Q: The target is the ubiquitin-like domain of mouse Transmembrane and ubiquitin-like domain-containing protein 2: INVRLKFLNDTEELAVARPEDTVGTLKSKYFPGQESQMKLIYQGRLLQDPARTLSSLNITNNCVIHCHRSPPGA

The starting antibody Fv, with its heavy (HC) and light (LC) chains each numbered sequentially, is: VH: EVQLVQSGAEVKKPGSSVKVSCKASGGTSDRYSISWVRQAPGQGLEWMGVIDMKKGTANYAQKFQGRVTITADESTSTAYMELSSLRSEDTAVYYCARSQEDNGLLLSWGQGTLVTVSS VL: NFMLTQPHSVSESPGKTVTISCTRSSGSIGDYPVQWYQQRPGSAPTTVIYENLGRPSGVPDRFSGSIDSSSNSASLTISGLKTEDEADYYCQSSEDSVSNLVFGGGTKLTVL

Predicted structure:
């Protein structure tokens, strides 16, 4: 599936993922070395559990995931 | 930078309708949402609803369901909020606010539009 | 369906620190990002904190946000109070989907 990674400055990056991929896998692939700083938000909800699969979150083709970098200590 | 400019103040009679506009400019994305928030004199902020500017899909707070209609004109980057069956309790400042699509993060606010409902 | 409860008013002297609380009635405060808005008299709201901790460009670092899971609340802390900080402050959060945004009742900050 294609996932639109949208940043606070309104830029986007296209992510190619499988429904069985986890939040953690997605972060490791697209934000290597920055996984703990990158907050992922889907439909108003912070995706806190890195073990959740995209399919278990009902994330489908062309969904938007907001990707916002937290200050240290968040 | 994003700017939201709203239509001017209005005075309305009970039982009528009002339509407030909100023109967005200065952003880099055509994919955003506009929320409408009102504030009665001396009162707090009250969320009324939201529209996805690209899709034209609106969602409404339960309190306003059936009385509010939120629409968008993508070609002019303008959102509209129409409130019908006006009562004196609807006297308020009506704000629009912009968020990215689907995140509810209100980073930019319009200047507000005073709507006065009096006989 | 949930509520955000704030104290009606707080006051403190210039140079001191104030904390404004925002308690969520149902659902976890940590699951849904919290925003804070400042509204000076006669003006539109402006965003001072987004996503619990973030500061928009131009907001001084004496404004900070925090989350406390044990009390199911968020807090806005303003240090080094200035008279210009006198305003109403609102927290805001949501449920799943942007169609359920909720504001706290607001807190009037007086700087004496």
């Amino acid at each position: 599936i294609n996932v639109r990674l949208k940043f606070l400055n309104d830029t986007e990056e296209l992510a190619v993922a499988r429904p069985e991929d986890t939040v953690g896998t997605l972060k490791s692939k697209y934000f290597p070395g920055q996984e703990s700083q990158m907050k992922l938000i889907y439909q108003g909800r912070l995706l806190q559990d890195p073990a959740r699969t995209l399919s278990s979150l009902n994330i489908t083709n062309n969904c938007v995931i907001h990707c916002h970098r937290s200050p240290p200590g968040a | 930078e994003v700017q939201l400019v709203q239509s001017g103040a209005e005075v309305k009679k009970p039982g009528s309708s009002v339509k407030v506009s909100c023109k967005a400019s200065g952003g880099t994305s055509d994919r955003y949402s506009i929320s409408w928030v009102r504030q009665a004199p001396g009162q707090g902020l009250e969320w009324m609803g939201v529209i996805d500017m690209k899709k034209g899909t609106a969602n409404y707070a339960q309190k306003f369901q059936g009385r509010v209609t939120i629409t968008a004109d993508e070609s002019t980057s303008t959102a509209y909020m129409e409130l019908s069956s006006l009562r004196s309790e609807d006297t308020a400042v009506y704000y629009c606010a912009r968020s990215q699509e689907d995140n509810g993060l209100l980073l930019s606010w319009g200047q507000g539009t005073l709507v006065t409902v009096s006989s | 369906n949930f509520m955000l409860t704030q104290p009606h008013s707080v006051s403190e002297s210039p140079g001191k620190t104030v904390t404004i609380s925002c308690t969520r009635s149902s659902g976890s405060i940590g699951d849904y990002p919290v925003q804070w808005y400042q509204q000076r008299p006669g003006s539109a709201p402006t965003t001072v904190i987004y996503e619990n901790l973030g500061r928009p460009s131009g907001v001084p670092d004496r404004f900070s946000g925090s989350i406390d899971s044990s009390s199911n609340s968020a807090s806005l802390t303003i240090s080094g109070l200035k008279t210009e900080d006198e305003a109403d402050y609102y927290c805001q959060s949501s449920e799943d989907s942007v169609s359920n945004l909720v504001f706290g009742g607001g807190t009037k900050l007086t700087v004496l």

A: All structures and outcomes here come from comparing computed predictions, not from measurement.

Q: How does L to I at HC position 105 alter recognition of the target?

A: Predicted recognition is about the same. Leucine grazes target L8 and H68, and its isomer grazes I41 and H68, so neither seems to contribute much. The starting design remains the best so far.

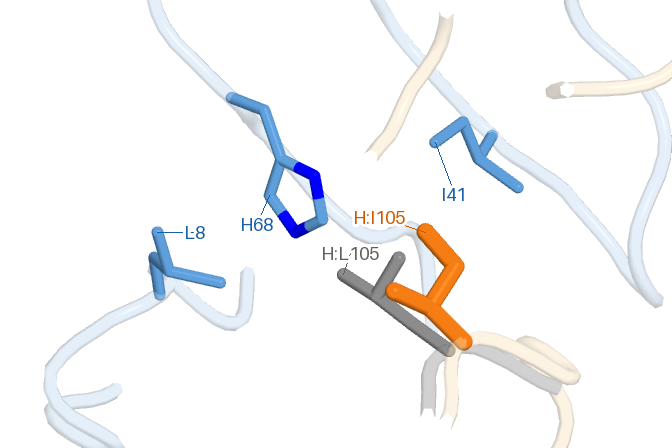
L to I at HC position 105, with the old side chain gray, the new one orange, and target L8, I41 and H68 blue. These views use one predicted model apiece and draw its polar contacts as dashes; only those that persist from model to model count as bonds in the text.

Q: Is R to D at HC position 31 a gain, a loss or neutral for binding?

A: A large predicted loss. Arginine rests against target R4 despite their like charges, and its backbone hydrogen bonds to target K6. The variant cannot be placed reliably, so the cause is unclear.

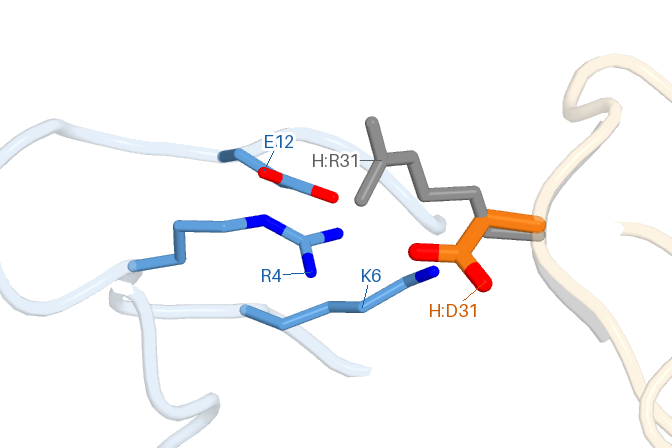
R to D at HC position 31, overlaid on the earlier pose beside target R4, K6 and E12.

Q: Where does D to N at HC position 102 belong: stronger binder, weaker binder or no change?

A: A much weaker binder, as modelled. Aspartate only brushes target Q43, G44 and H66, yet its neutral counterpart leaves the binding arrangement uncertain. The charge may matter, but these contacts don't explain why.

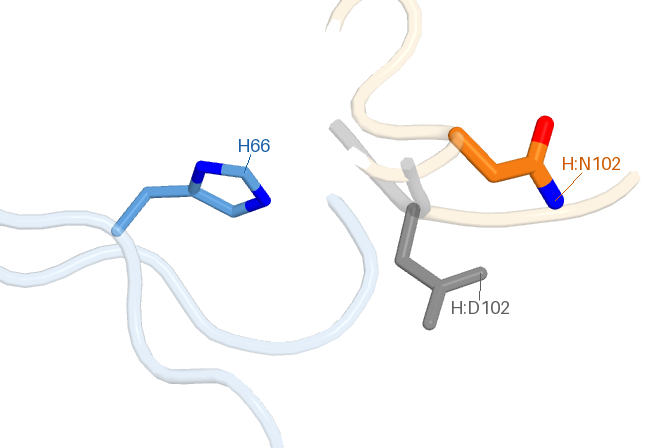
D to N at HC position 102, overlaid on the earlier pose beside target H66.

Q: How does Q to N at HC position 100 alter the interaction?

A: The predicted interaction is greatly diminished, with no dependable placement. Glutamine hydrogen bonds to target D10, H66 and the F7 backbone. Asparagine has the same amide but is a carbon shorter, perhaps too short to reach them.

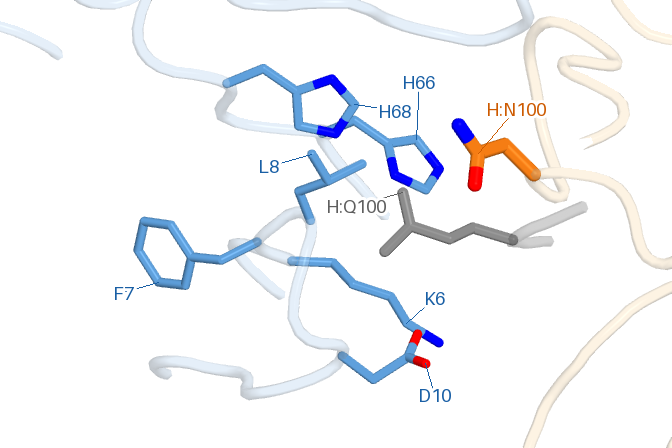
Q to N at HC position 100, overlaid on the earlier pose near target F7, D10 and H66.

Q: Would L to D at LC position 53 leave binding unaffected?

A: No, predicted binding rises. Leucine lies against target A74, whereas aspartate forms a salt bridge with target K39. That charge pairing plausibly outweighs the loss of HC R31's backbone hydrogen bond to target K6. This becomes the best design so far.

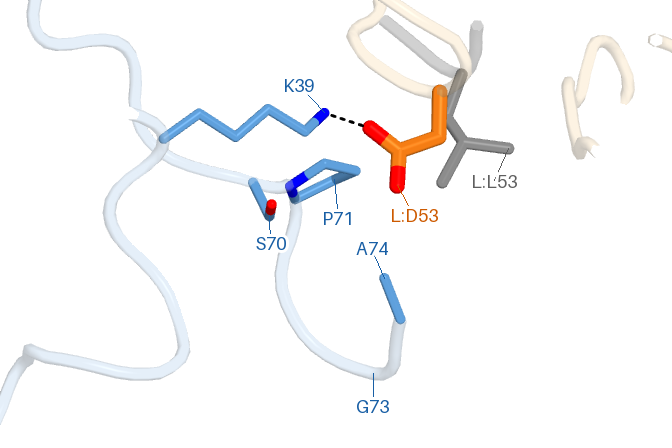
L to D at LC position 53, with target K39, S70, P71 and A74.

Q: Is that design improved by G to T at HC position 104?

A: It appears not; the prediction hardly moves. Glycine has no lasting target contact, and threonine merely skims target G44, so the added side chain seems tolerated but idle. Glycine stays.

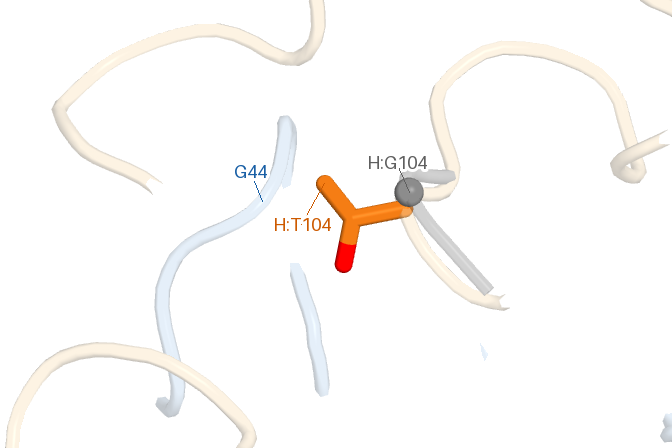
G to T at HC position 104, with target G44.

Q: What does S to Y at HC position 29 do to recognition?

A: Modelled recognition worsens. Serine hydrogen bonds to target K6 and touches D10, while tyrosine both touches and bonds to D10 but gives up K6. The bulky ring may suit this polar patch less well.

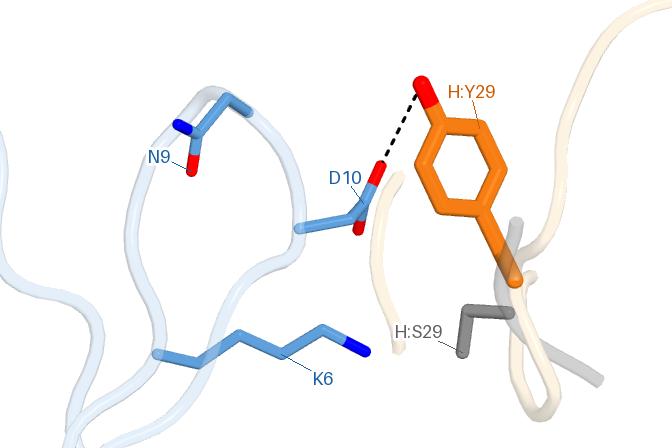
S to Y at HC position 29, with target K6, N9 and D10.

Q: Gain, loss or neutral: Y to M at LC position 32?

A: A predicted loss. Tyrosine lies against target R45 and hydrogen bonds to it. Methionine touches target G44 and R45 without that bond, and LC P33 loses contact with target I41, suggesting a looser fit for this loop.

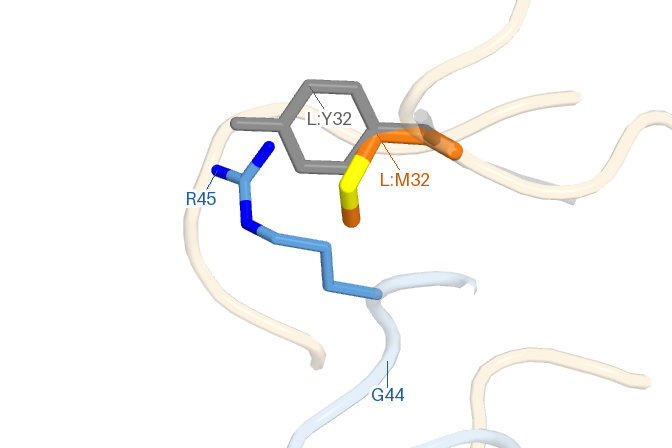
Y to M at LC position 32, with target G44 and R45.

Q: Does R to M at HC position 31 give a stronger binder, a weaker one or no change?

A: A weaker one, by prediction. Methionine removes the like-charge pairing with target R4, but also the packing against it, and only grazes target K6. Relieving the apparent repulsion seems not to repay losing arginine.

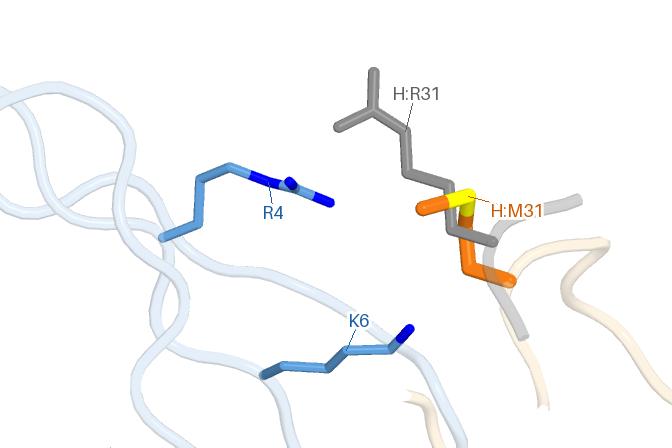
R to M at HC position 31, with target R4 and K6.

Q: What happens to the interaction with P to V at LC position 33?

A: The computed interaction is enhanced. Proline rests on target I41 and L46. Valine keeps I41, touches target G44 and forms a backbone-to-backbone hydrogen bond with it. Proline lacks a backbone NH, which likely explains the difference. Elsewhere, HC T28 gains a bond to target D10 as HC S29 and R98 let go of it. The mutation joins LC D53 in the best design so far.

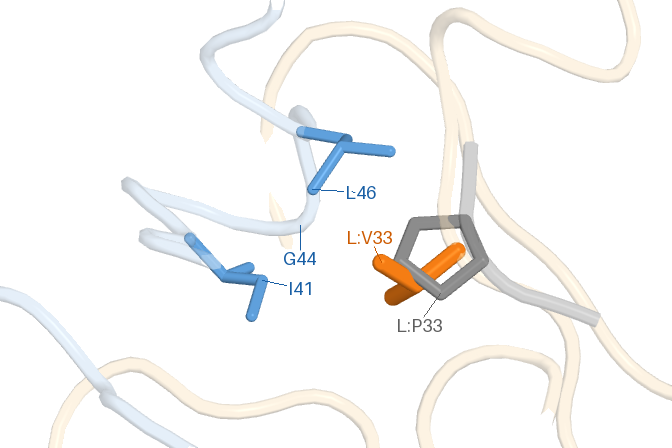
P to V at LC position 33, with target I41, G44 and L46.

Q: On this background, would R to D at HC position 31 leave binding unaffected?

A: No, predicted binding drops sharply, although a salt bridge with target R4 replaces the like-charge pairing. That local change doesn't explain the result. The cost may lie elsewhere: HC T28 loses its bond to target D10, and HC Q100 loses contact with target K6 and the L8 backbone.

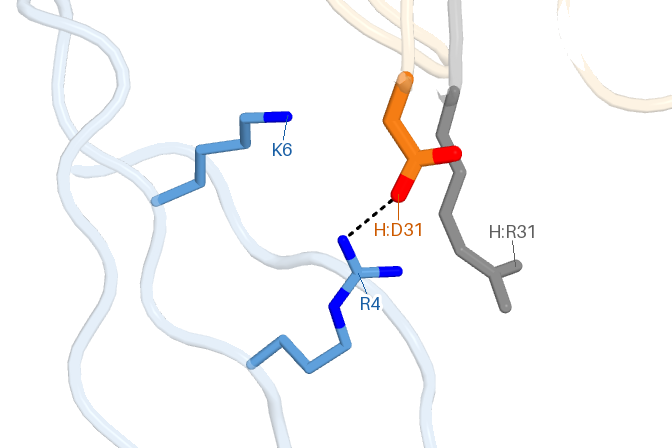
R to D at HC position 31, with target R4 and K6.

Q: Is the binder improved by D to N at LC position 96?

A: It appears not; predicted binding is about level. Aspartate's salt bridge with target R45 disappears, and asparagine finds no stable partner. The bridge seems dispensable here, though the mutation is not kept.

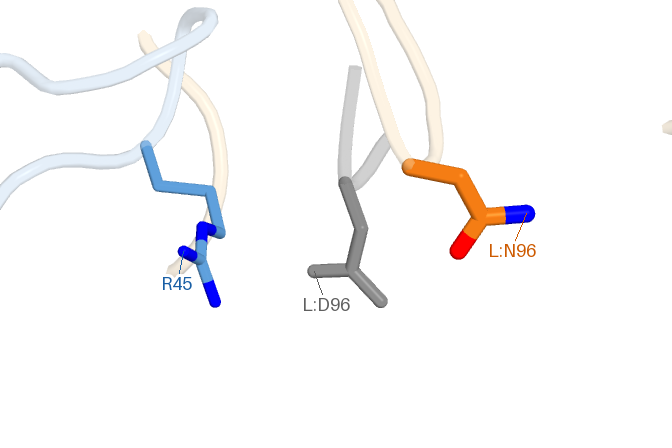
D to N at LC position 96, with target R45.

Q: How does S to G at LC position 97 alter recognition?

A: Recognition is essentially unchanged in the prediction. Both residues only brush target Q43, so the serine side chain probably adds little. The best design so far keeps serine.

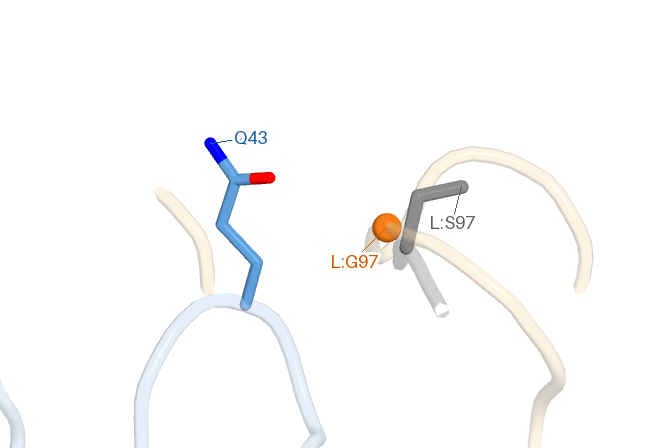
S to G at LC position 97, with target Q43.

Q: Would you label Y to I at LC position 50 a gain, a loss or neutral?

A: A computed loss. Either residue at this framework position touches target L8 and H68, but with isoleucine, HC L107 loses contact with L8. The broad aromatic ring may hold this patch together better.

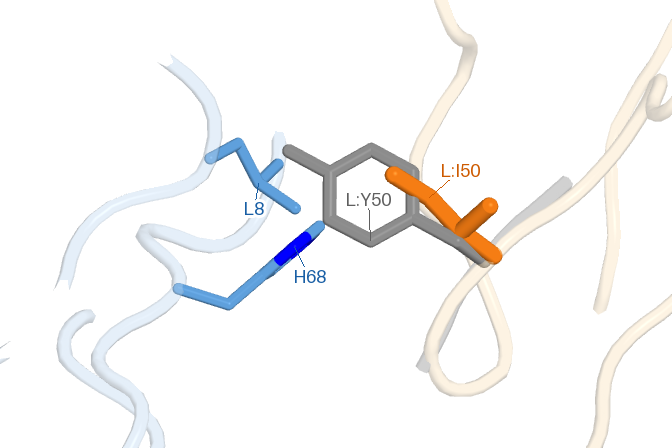
Y to I at LC position 50, with target L8 and H68.

Q: Stronger binder, weaker binder or no change for N to S at HC position 103?

A: A stronger binder, as predicted. Serine still sits against target H66 but drops asparagine's hydrogen bond to it. Meanwhile, LC D53 gains packing against target K39, and HC R31 no longer lies near target R4. The smaller residue may let the interface settle better, and it is carried forward.

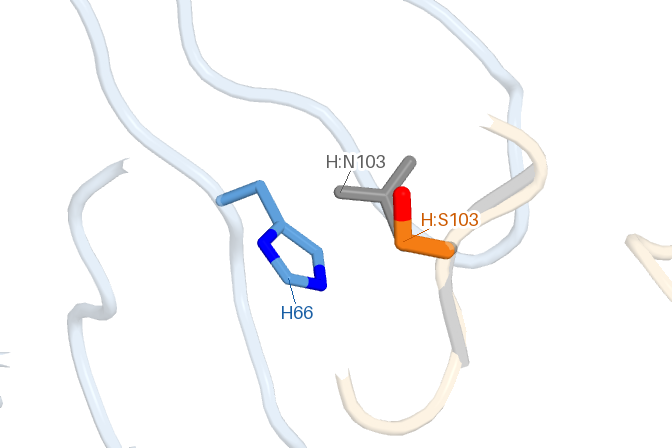
N to S at HC position 103, with target H66.

Q: How does S to R at LC position 94 affect the interaction?

A: The modelled interaction is greatly diminished. Serine scarcely reaches target G44, while arginine presses against target Q43. HC D102 loses its own contact with Q43, and LC D31 its hydrogen bond to target Q48. The long, positive side chain probably crowds this loop.

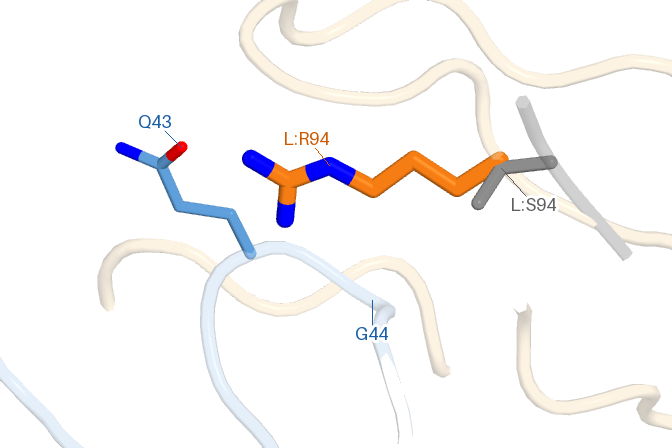
S to R at LC position 94, with target Q43 and G44.

Q: Is it true that G to E at LC position 30 leaves binding unaffected?

A: Yes, predicted binding is essentially unaffected. The backbone hydrogen bond to target Q48 survives, and glutamate's extra contact with Q48 brings no evident benefit. Glycine is retained.

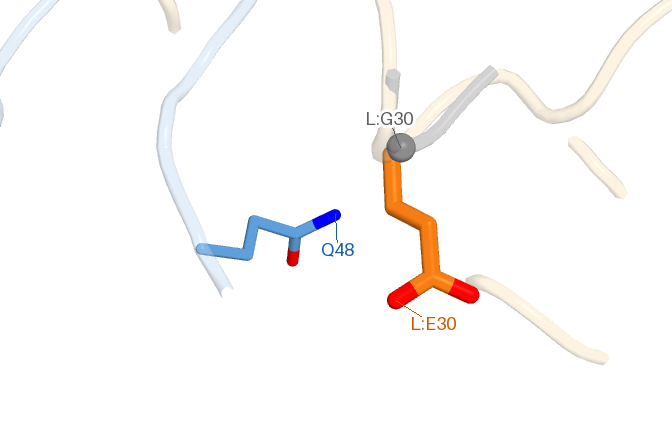
G to E at LC position 30, with target Q48.

Q: Which design is best overall?

A: The one combining L to D at LC position 53, P to V at LC position 33 and N to S at HC position 103. It is predicted to bind far better than the start, with a confidently modelled interface: VH: EVQLVQSGAEVKKPGSSVKVSCKASGGTSDRYSISWVRQAPGQGLEWMGVIDMKKGTANYAQKFQGRVTITADESTSTAYMELSSLRSEDTAVYYCARSQEDSGLLLSWGQGTLVTVSS VL: NFMLTQPHSVSESPGKTVTISCTRSSGSIGDYVVQWYQQRPGSAPTTVIYENDGRPSGVPDRFSGSIDSSSNSASLTISGLKTEDEADYYCQSSEDSVSNLVFGGGTKLTVL

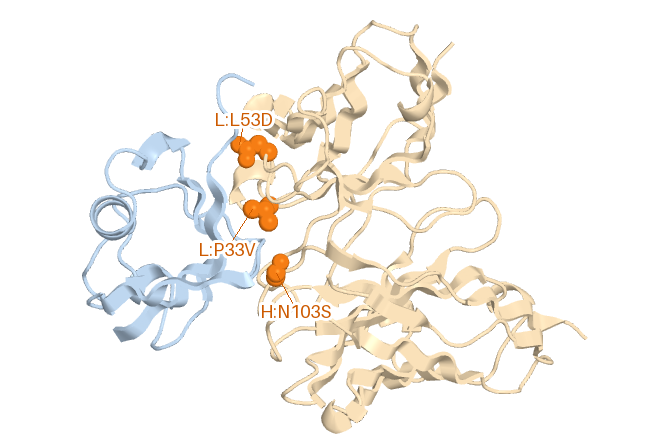
The final complex, with the target pale blue, the binder pale orange and side chains that differ from the start as orange spheres.

Q: What does this target want from a binder?

A: On the LC, the predictions favor an acidic residue at position 53 facing target K39, and valine at 33, covering target I41 and L46 with a backbone free to bond to G44. They prefer tyrosine at LC 32 against target R45, and at LC 50 against target L8 and H68.

On the HC, they favor glutamine's reach at 100, toward target D10 and the F7 and L8 backbone, and a small serine at 103 beside target H66. They also favor keeping HC R31 and D102, although contacts explain those preferences poorly.

The predictions argue against bulky replacements for serine at HC 29 and LC 94, and against aspartate at HC 31, even when it makes a salt bridge.